User: What surface does this minibinder cover on its target, a Xaa-Pro dipeptidyl-peptidase-like domain-containing protein from Syntrophus?

Target sequence: MREEAIVFQSGMLQLEGLYAENAGDEGSIVCHPHPQMGGTMENNVVEALISALFIHGFSTLRFNFRGVDRSEGTYDNGVGEQEDIGAAISWLKQKGKFHVLTAGYSFGAWVSAKWLQDHQNEHPAILIAPPINVMDFDFSPLAGKIGLVVCGGRDPYCAHERMKDIARQIGSHFEFLPNADHFFFGRESELTALLNAYLNVKILEK

Starting binder: MTNVDLAVKLIREQLDKVDDEVLELYRVLFEAADDDLEMIEKLIEHSKGHKKATEGMKKVREEFRRRGGRHGK

In silico complex, binder last:
């Protein structure tokens, strides 16, 4: 996989991203964890998502939210970051990637869930370690919009039993790694295996 | 002052103008770390995308070392 550095507009802001192209019209975006806790598009979970999506035939875009590294602007508490998601998706569609899967990790899962409340999606989203204990989620409008949720069993931000119940209610697959923390440190290959298994089944169901 | 209270204070001072909601994320994280210096080392590595956060975590590590924090469980 070879990623190309790109820039795209989110309102008046220029954001940076890394794009890898596959044949066809399947696109994906991956949203990184909290910027003020060190999150960027270079994150280990973001890399696992990008790799799995690319291997399964998606063109992939990871990007830095506003105010992160070379992306312009400042952290906007999830409001402006939703605009950044919309802009990333629009950029992919201008590249001919008309069916876009949104994946988000931690803060990125939260912003993705908020964006999806008011937008249609072409693929059910993937949420990794959504921080339901500490961030405000409303899953009620997300029925049918989320396809996979993955939690770590030692994650203080995501009570996996509660998240399992929520996933059932919204029609999402749910997986957990009993010994993984919020960062999946040392568990990246287990996470990758879950992602590959999900994406293999999803492709066969098309 | 508890080790968690100290850690949150050091992050607040380092990040400047950080929202209480973000400080709560840090508090929950430090509570889960339970003074484990190996966990703090991992958090330093994972904070590398934000210089001020990394600097704050390094200060937390030094204060936990000074207070006799444990290495791994």
């Amino acid at each position: 996989m070879r990623e190309e550095a790109i820039v795209f507009q989110s309102g008046m802001l220029q954001l940076e991203g890394l794009y890898a192209e596959n044949a066809g019209d399947e696109g994906s975006i991956v949203c990184h964890p909290h910027p003020q806790m060190g999150g960027t598009m270079e994150n280990n979970v973001v890399e696992a998502l990008i790799s799995a999506l690319f291997i399964h035939g998606f063109s992939t875009l990871r990007f830095n939210f506003r105010g992160v590294d070379r992306s312009e602007g400042t952290y906007d508490n999830g409001v402006g970051e939703q605009e950044d998601i919309g802009a990333a998706i629009s950029w992919l569609k201008q590249k001919g990637k008309f069916h876009v899967l949104t994946a988000g990790y931690s803060f990125g899962a939260w912003v993705s869930a908020k964006w999806l409340q008011d937008h249609q999606n072409e693929h059910p989203a993937i949420l990794i370690a959504p921080p339901i204990n500490v961030m405000d989620f409303d899953f009620s409008p997300l029925a049918g919009k989320i396809g996979l949720v993955v939690c770590g069993g030692r994650d203080p931000y995501c009570a996996h039993e509660r998240m399992k119940d929520i996933a059932r209610q919204i029609g999402s697959h749910f997986e957990f790694l009993p010994n993984a923390d919020h960062f999946f440190f040392g568990r990246e290959s287990e996470l990758t295996a879950l992602l590959n298994a999900y994406l293999n089944v999803k492709i066969l169901e098309k | 002052m508890t080790n968690v209270d100290l850690a949150v204070k050091l992050i607040r001072e380092q990040l400047d103008k950080v929202d209480d909601e973000v400080l709560e994320l840090y508090r929950v994280l430090f509570e889960a770390a339970d003074d484990d210096l190996e966990m703090i080392e991992k958090l330093i590595e994972h904070s590398k995308g934000h210089k001020k956060a990394t600097e704050g975590m390094k200060k937390v590590r030094e204060e936990f070392r000074r207070r006799g924090g444990r290495h791994g469980k």

Reply: It covers a patch made mostly of loops. Binder helix 2 lies along the target's His34, Gln36, Met37, Val134, Pro156 and Tyr157, while helix 3 meets the target's Phe183 and Phe185. All structures and binding effects here are computed, not measured.

User: What happens with aspartate 19 to tyrosine and serine 47 to proline?

Reply: The mutant scores far below the parent, the best design so far. In the parent, loop residue Asp19 hydrogen-bonds to target Asn77, and Ser47 in helix 3 grazes target Met37 and Gly38. The mutant has no reliable pose, so its contacts are unknown, though proline may disrupt the helix.

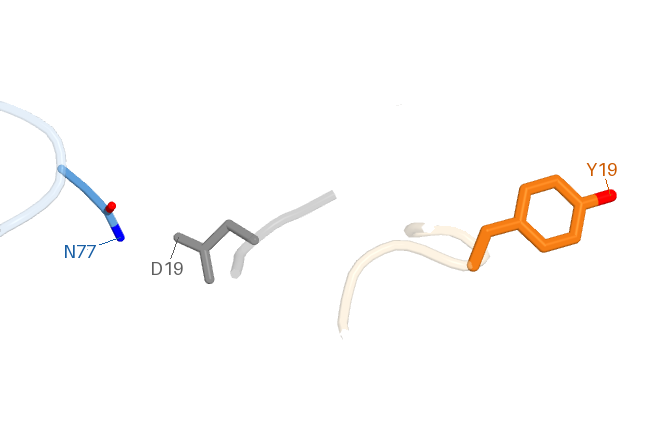
Aspartate 19 to tyrosine, overlaid on the parent's pose near target Asn77, with the old side chain gray, the new one orange and target residues blue. Dashes in these pictures mark polar contacts in a single prediction; only those that persist from model to model count as bonds in the text.

User: And valine 28 to tryptophan with histidine 50 to leucine?

Reply: This pair is predicted to destabilize the complex greatly. Val28 in helix 2 rests against target Pro156 and Tyr157, and loop residue His50 against target Gln36. The mutant cannot be placed with confidence. Tryptophan may be too bulky, or leucine a poor partner for a polar glutamine.

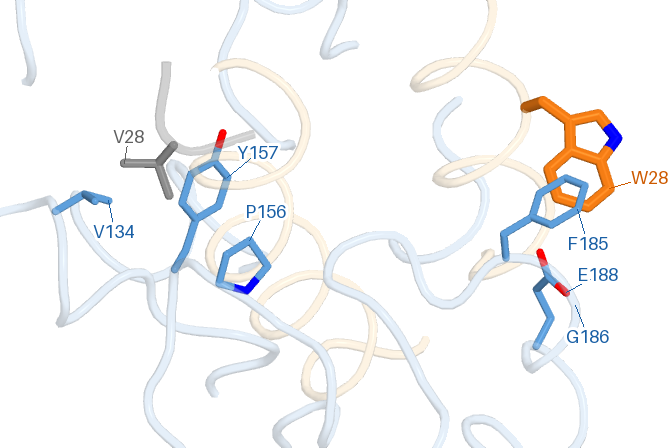
Valine 28 to tryptophan, overlaid on the parent's pose near target Val134, Pro156 and Tyr157.

User: How about leucine 25 to methionine and glycine 49 to alanine?

Reply: The calculation strongly disfavors them. Leu25 in helix 2 nestles among target His34, Met37, Val134 and Tyr157, and methionine keeps all but His34. Ala49 loses the loop glycine's faint contact with target Gly38 and Thr40. Target Gln36 gains hydrogen bonds from binder Asp19 but loses binder His50. These modest changes do not explain so large a drop.

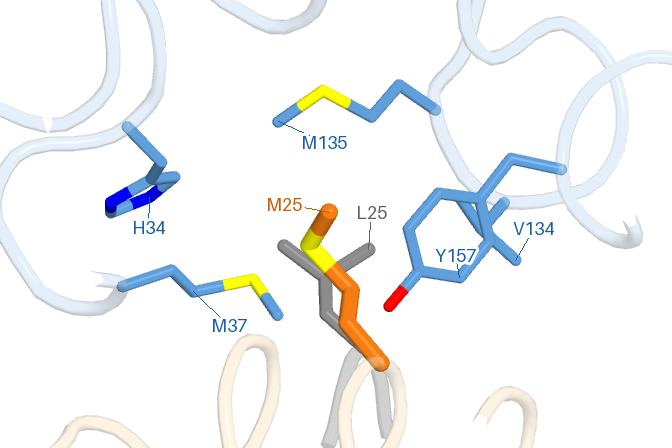
Leucine 25 to methionine among target His34, Met37, Val134 and Tyr157.

User: What about leucine 25 to threonine with serine 47 to threonine?

Reply: The mutant is expected to be a much weaker binder. Thr25 keeps target Met37 and the backbone hydrogen bond to Tyr157, but no longer reaches His34 or Val134. Thr47 now leans on target Met37. Since methionine also accompanies a drop, position 25 may need leucine's particular shape, although neither substitution appears alone.

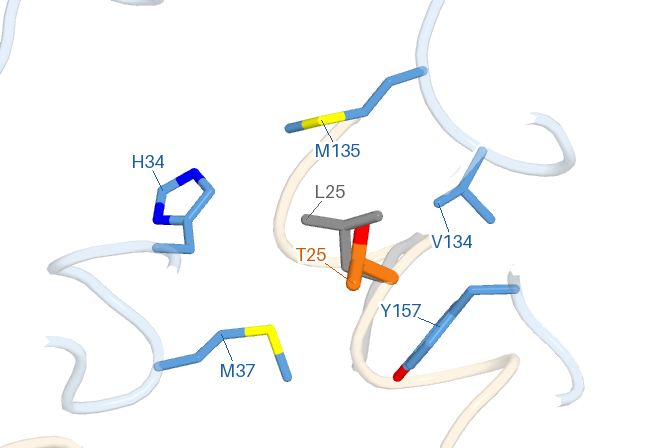
Leucine 25 to threonine among target His34, Met37, Val134 and Tyr157.

User: What do aspartate 19 to threonine and valine 22 to threonine do?

Reply: They are predicted to stabilize the complex, and this mutant becomes the parent. Thr19 gives up target Asn77, hydrogen-bonds to Gln36 through backbone and side chain, and touches Tyr75. In helix 2, Thr22 keeps valine's packing against target His34 and Gln36 and adds hydrogen bonds to both. Binder Lys17 also bonds to Gln36 through its backbone. Threonine is shaped like valine but carries a hydroxyl, which plausibly suits this polar edge. The two substitutions share the credit.

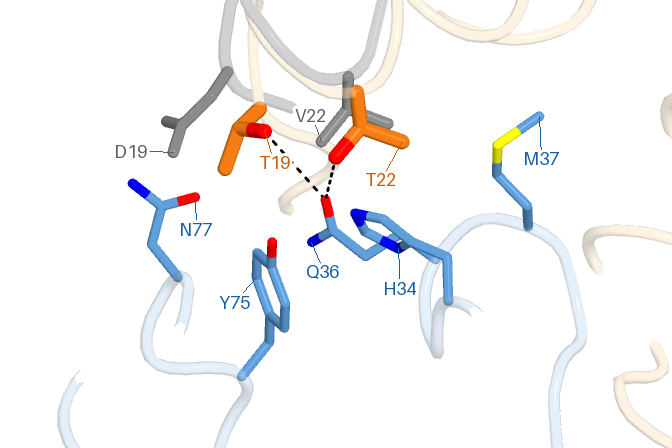
Valine 22 to threonine and aspartate 19 to threonine near target His34, Gln36, Tyr75 and Asn77.

User: What comes of threonine 19 to methionine and alanine 32 to tyrosine?

Reply: The result scores far below the new parent. No dependable pose emerges. Methionine cannot make Thr19's side-chain hydrogen bond to target Gln36, and tyrosine may not fit where Ala32, in helix 2, meets target Pro156.

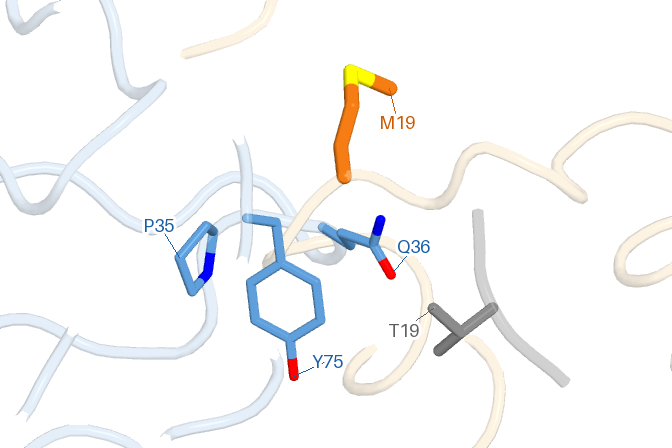
Threonine 19 to methionine, overlaid on the parent's pose near target Pro35, Gln36 and Tyr75.

User: And leucine 43 to arginine with glutamate 45 to aspartate, both in helix 3?

Reply: This mutant is heavily disfavored by the calculation. Arg43 keeps leucine's contact with target Phe183, adds Phe185 and forms a salt bridge with Asp181. However, the shorter Asp45 loses target Phe185, and binder Lys17 and Thr19 lose their hydrogen bonds to target Gln36. Those losses may outweigh the new salt bridge.

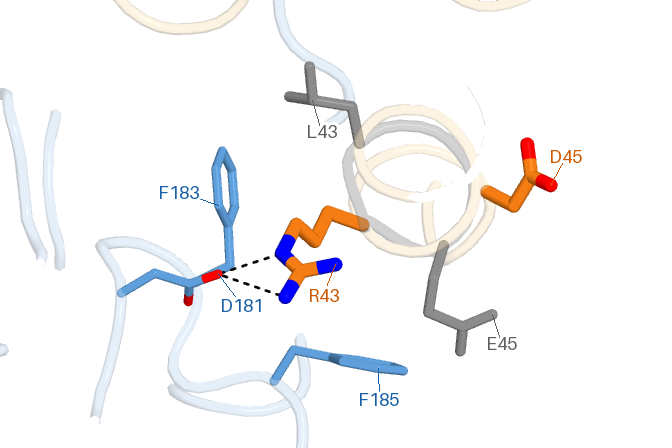
Leucine 43 to arginine and glutamate 45 to aspartate near target Asp181, Phe183 and Phe185.

User: How do methionine 39 to lysine and lysine 42 to glutamate fare?

Reply: A much weaker binder is expected. Both sit in helix 3, where Met39 lies against target Phe183 and Lys42 forms a salt bridge with target Asp181. Lys39 leaves the ring and only brushes Asp181, while Glu42 puts a negative charge beside that aspartate. Repulsion and lost hydrophobic contact probably both contribute.

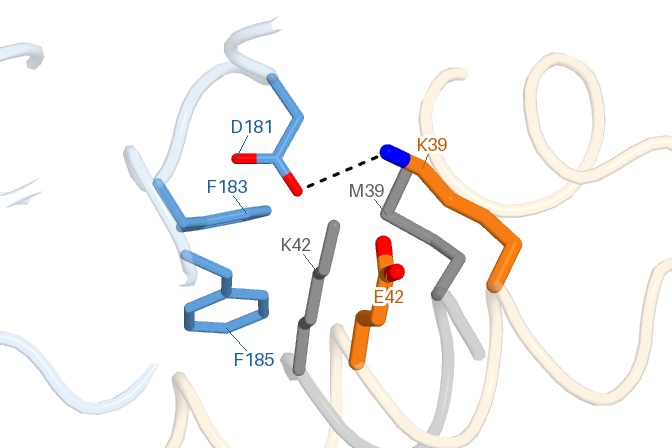
Lysine 42 to glutamate and methionine 39 to lysine near target Asp181, Phe183 and Phe185.

User: What about tyrosine 26 to serine and histidine 50 to tryptophan?

Reply: Together they are predicted to destabilize the complex severely. In the parent, Tyr26 in helix 2 covers target Met37 and hydrogen-bonds to the Gln36 backbone, while His50 touches target Gly38. The mutant's placement is uncertain, but serine could leave Met37 exposed and tryptophan could crowd the target loop.

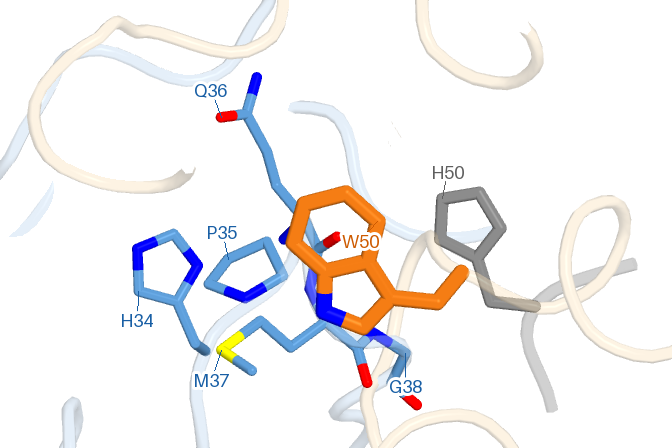
Histidine 50 to tryptophan, overlaid on the parent's pose near target Gln36, Met37 and Gly38.

User: And leucine 43 to phenylalanine with alanine 53 to proline?

Reply: That scores far below the parent. Phe43 adds target Phe185 to leucine's Phe183 contact, but binder Met39 loses Phe183 and binder Lys42 loses its salt bridge. Position 53 makes no lasting target contact either way. The larger ring may displace its neighbors, or proline may disturb helix 4.

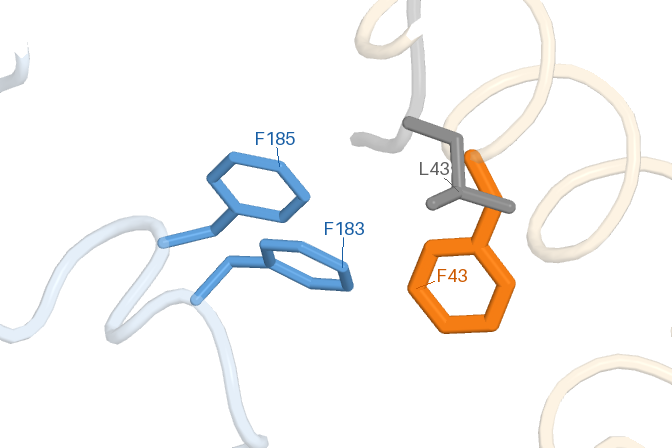
Leucine 43 to phenylalanine beside target Phe183 and Phe185.

User: What happens with valine 28 to alanine and leucine 43 to valine?

Reply: The mutant scores about level with the parent, which stays. Ala28 keeps target Tyr157 but loses Val134, Val43 still touches target Phe183, and binder His50 regains target Gln36. Both positions seem to tolerate a smaller hydrophobic side chain.

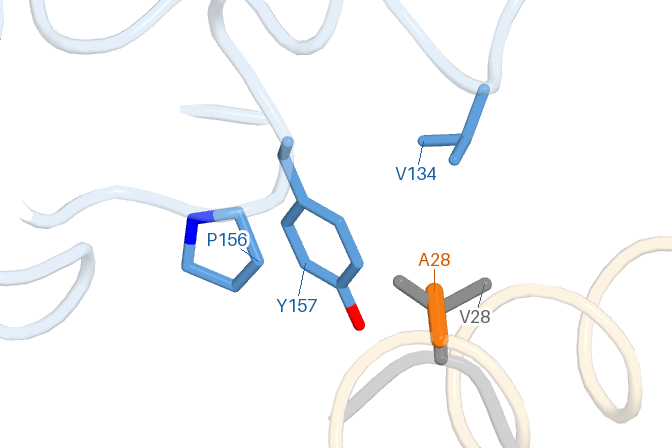
Valine 28 to alanine beside target Val134, Pro156 and Tyr157.

User: How about tyrosine 26 to phenylalanine and glutamate 45 to glutamine?

Reply: This mutant is expected to be a stronger binder and takes over as the parent. Phe26 loses the hydrogen bond to the target's Gln36 backbone but stays on Met37, and Gln45 still reaches target Phe185. Binder His46 gains a hydrogen bond to target Asn43, and binder Ser47 and His50 settle against target Gly38 and Thr40, respectively. Target His34 loses its Thr22 hydrogen bond and Leu25 contact. The ring at 26 seems to matter more than its hydroxyl, and removing a charge near Phe185 may help, but the effects cannot be separated.

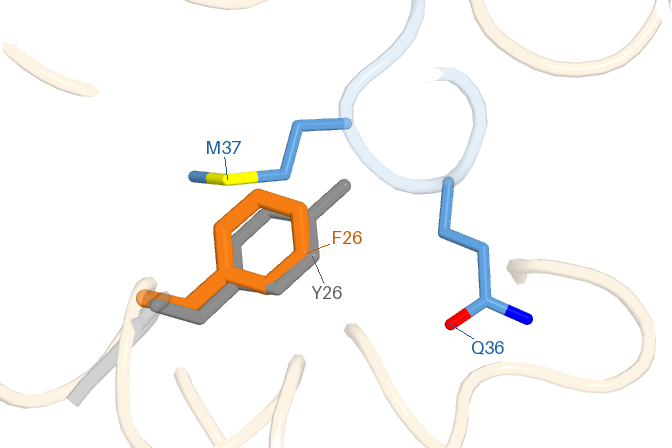
Tyrosine 26 to phenylalanine beside target Gln36 and Met37.

User: What do threonine 22 to valine and serine 47 to alanine do?

Reply: The calculation disfavors them by a wide margin. The pose shifts, Val22 cannot hydrogen-bond to target Gln36, and binder Thr19 loses its side-chain bond there too. Ala47 moves from target Gly38 to Met37. This fits a role for the Thr22 hydroxyl, though losing serine could also be responsible.

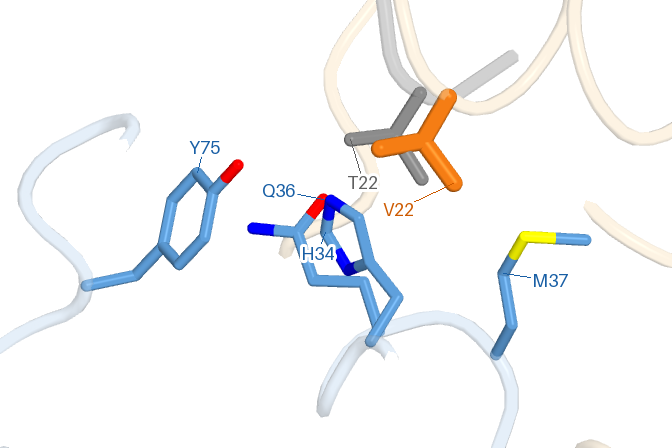
Threonine 22 to valine near target His34, Gln36, Met37 and Tyr75.

User: And lysine 42 to isoleucine with serine 47 to alanine?

Reply: They are predicted to destabilize the complex substantially. Ile42 preserves contact with target Phe183 and Phe185 but cannot form the Asp181 salt bridge, and Ala47 only skims target Met37 and Gly38. As with glutamate at 42, the missing positive charge is a likely factor, though alanine may contribute.

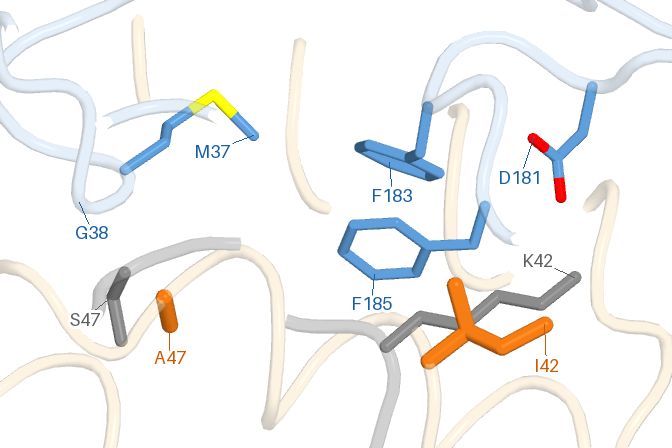
Lysine 42 to isoleucine and serine 47 to alanine near target Met37, Gly38, Asp181, Phe183 and Phe185.

User: What about leucine 29 to alanine and serine 47 to histidine?

Reply: This combination scores far below the parent. Leu29 in helix 2 spans target Tyr157 and Phe183, whereas alanine makes only a backbone hydrogen bond to Tyr157. His47 bonds to the target's Met37 backbone and reaches Phe183, but binder Met39 and Lys42 lose that ring. Histidine's new contacts apparently cannot replace the hydrophobic packing.

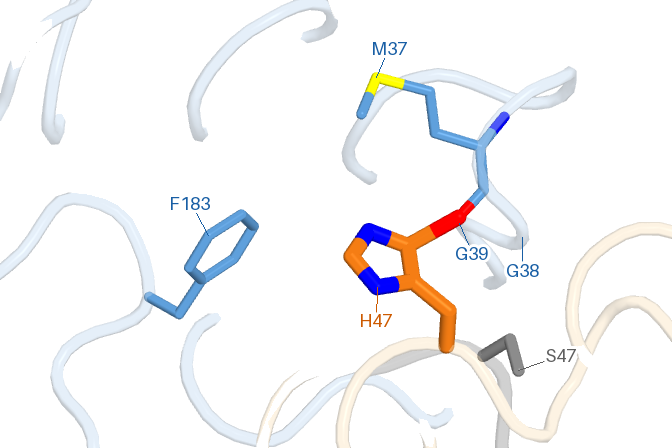
Serine 47 to histidine near target Met37, Gly38 and Phe183.

User: How does phenylalanine 26 to tyrosine fare with leucine 43 to phenylalanine?

Reply: The mutant is expected to be a weaker binder, so the parent stays. Tyr26 restores the bond to the target's Gln36 backbone, and Phe43 touches target Met37 as well as Phe183. Yet binder Met39 again loses Phe183, and binder His46 and Ser47 lose target Asn43 and Gly38. Crowding by Phe43 would fit both mutants that contain it, though the tyrosine may also matter.

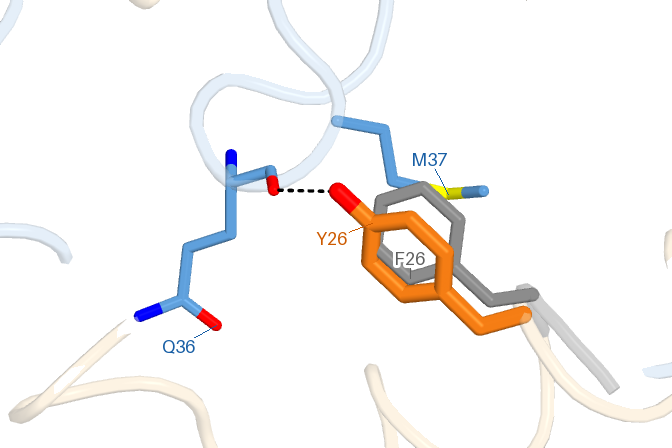
Phenylalanine 26 to tyrosine beside target Gln36 and Met37.

User: Which design is best overall, and what does this target want?

Reply: The best carries aspartate 19 to threonine, valine 22 to threonine, tyrosine 26 to phenylalanine and glutamate 45 to glutamine. It scores above the start, with a confidently predicted interface.

Its sequence: MTNVDLAVKLIREQLDKVTDETLELFRVLFEAADDDLEMIEKLIQHSKGHKKATEGMKKVREEFRRRGGRHGK

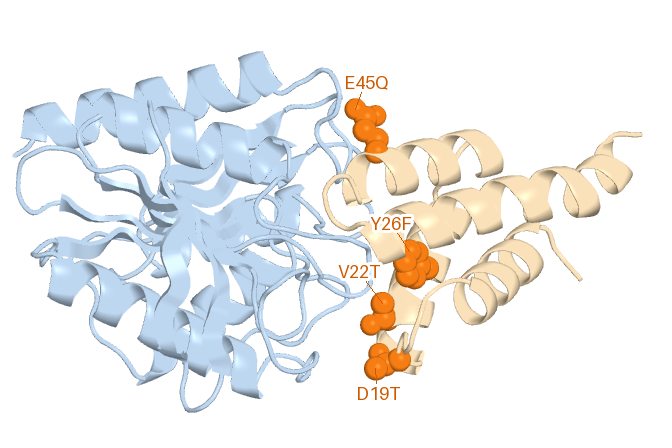
The whole final complex, with the target pale blue, the binder pale orange and side chains that differ from the start as orange spheres.

The predictions favor a hydrophobic center, with binder Leu25, Phe26 and Leu29 covering target Met37, Val134, Tyr157 and Phe183, and binder Met39 and Leu43 also against Phe183. At one edge, they favor small hydrogen-bonding threonines at 19 and 22 facing target Gln36. At the other, they favor positive Lys42 beside target Asp181, with Gln45 and His46 against target Phe185. Small Ser47 and His50 fit along the target's Gly38 loop.

Because the substitutions come in pairs, each preference is an inference. With that caveat, the predictions argue against large side chains at binder positions 28, 32 and 43, shrinking 25, 26 or 29, removing the positive charge at 42, replacing Ser47, and putting proline in the helices.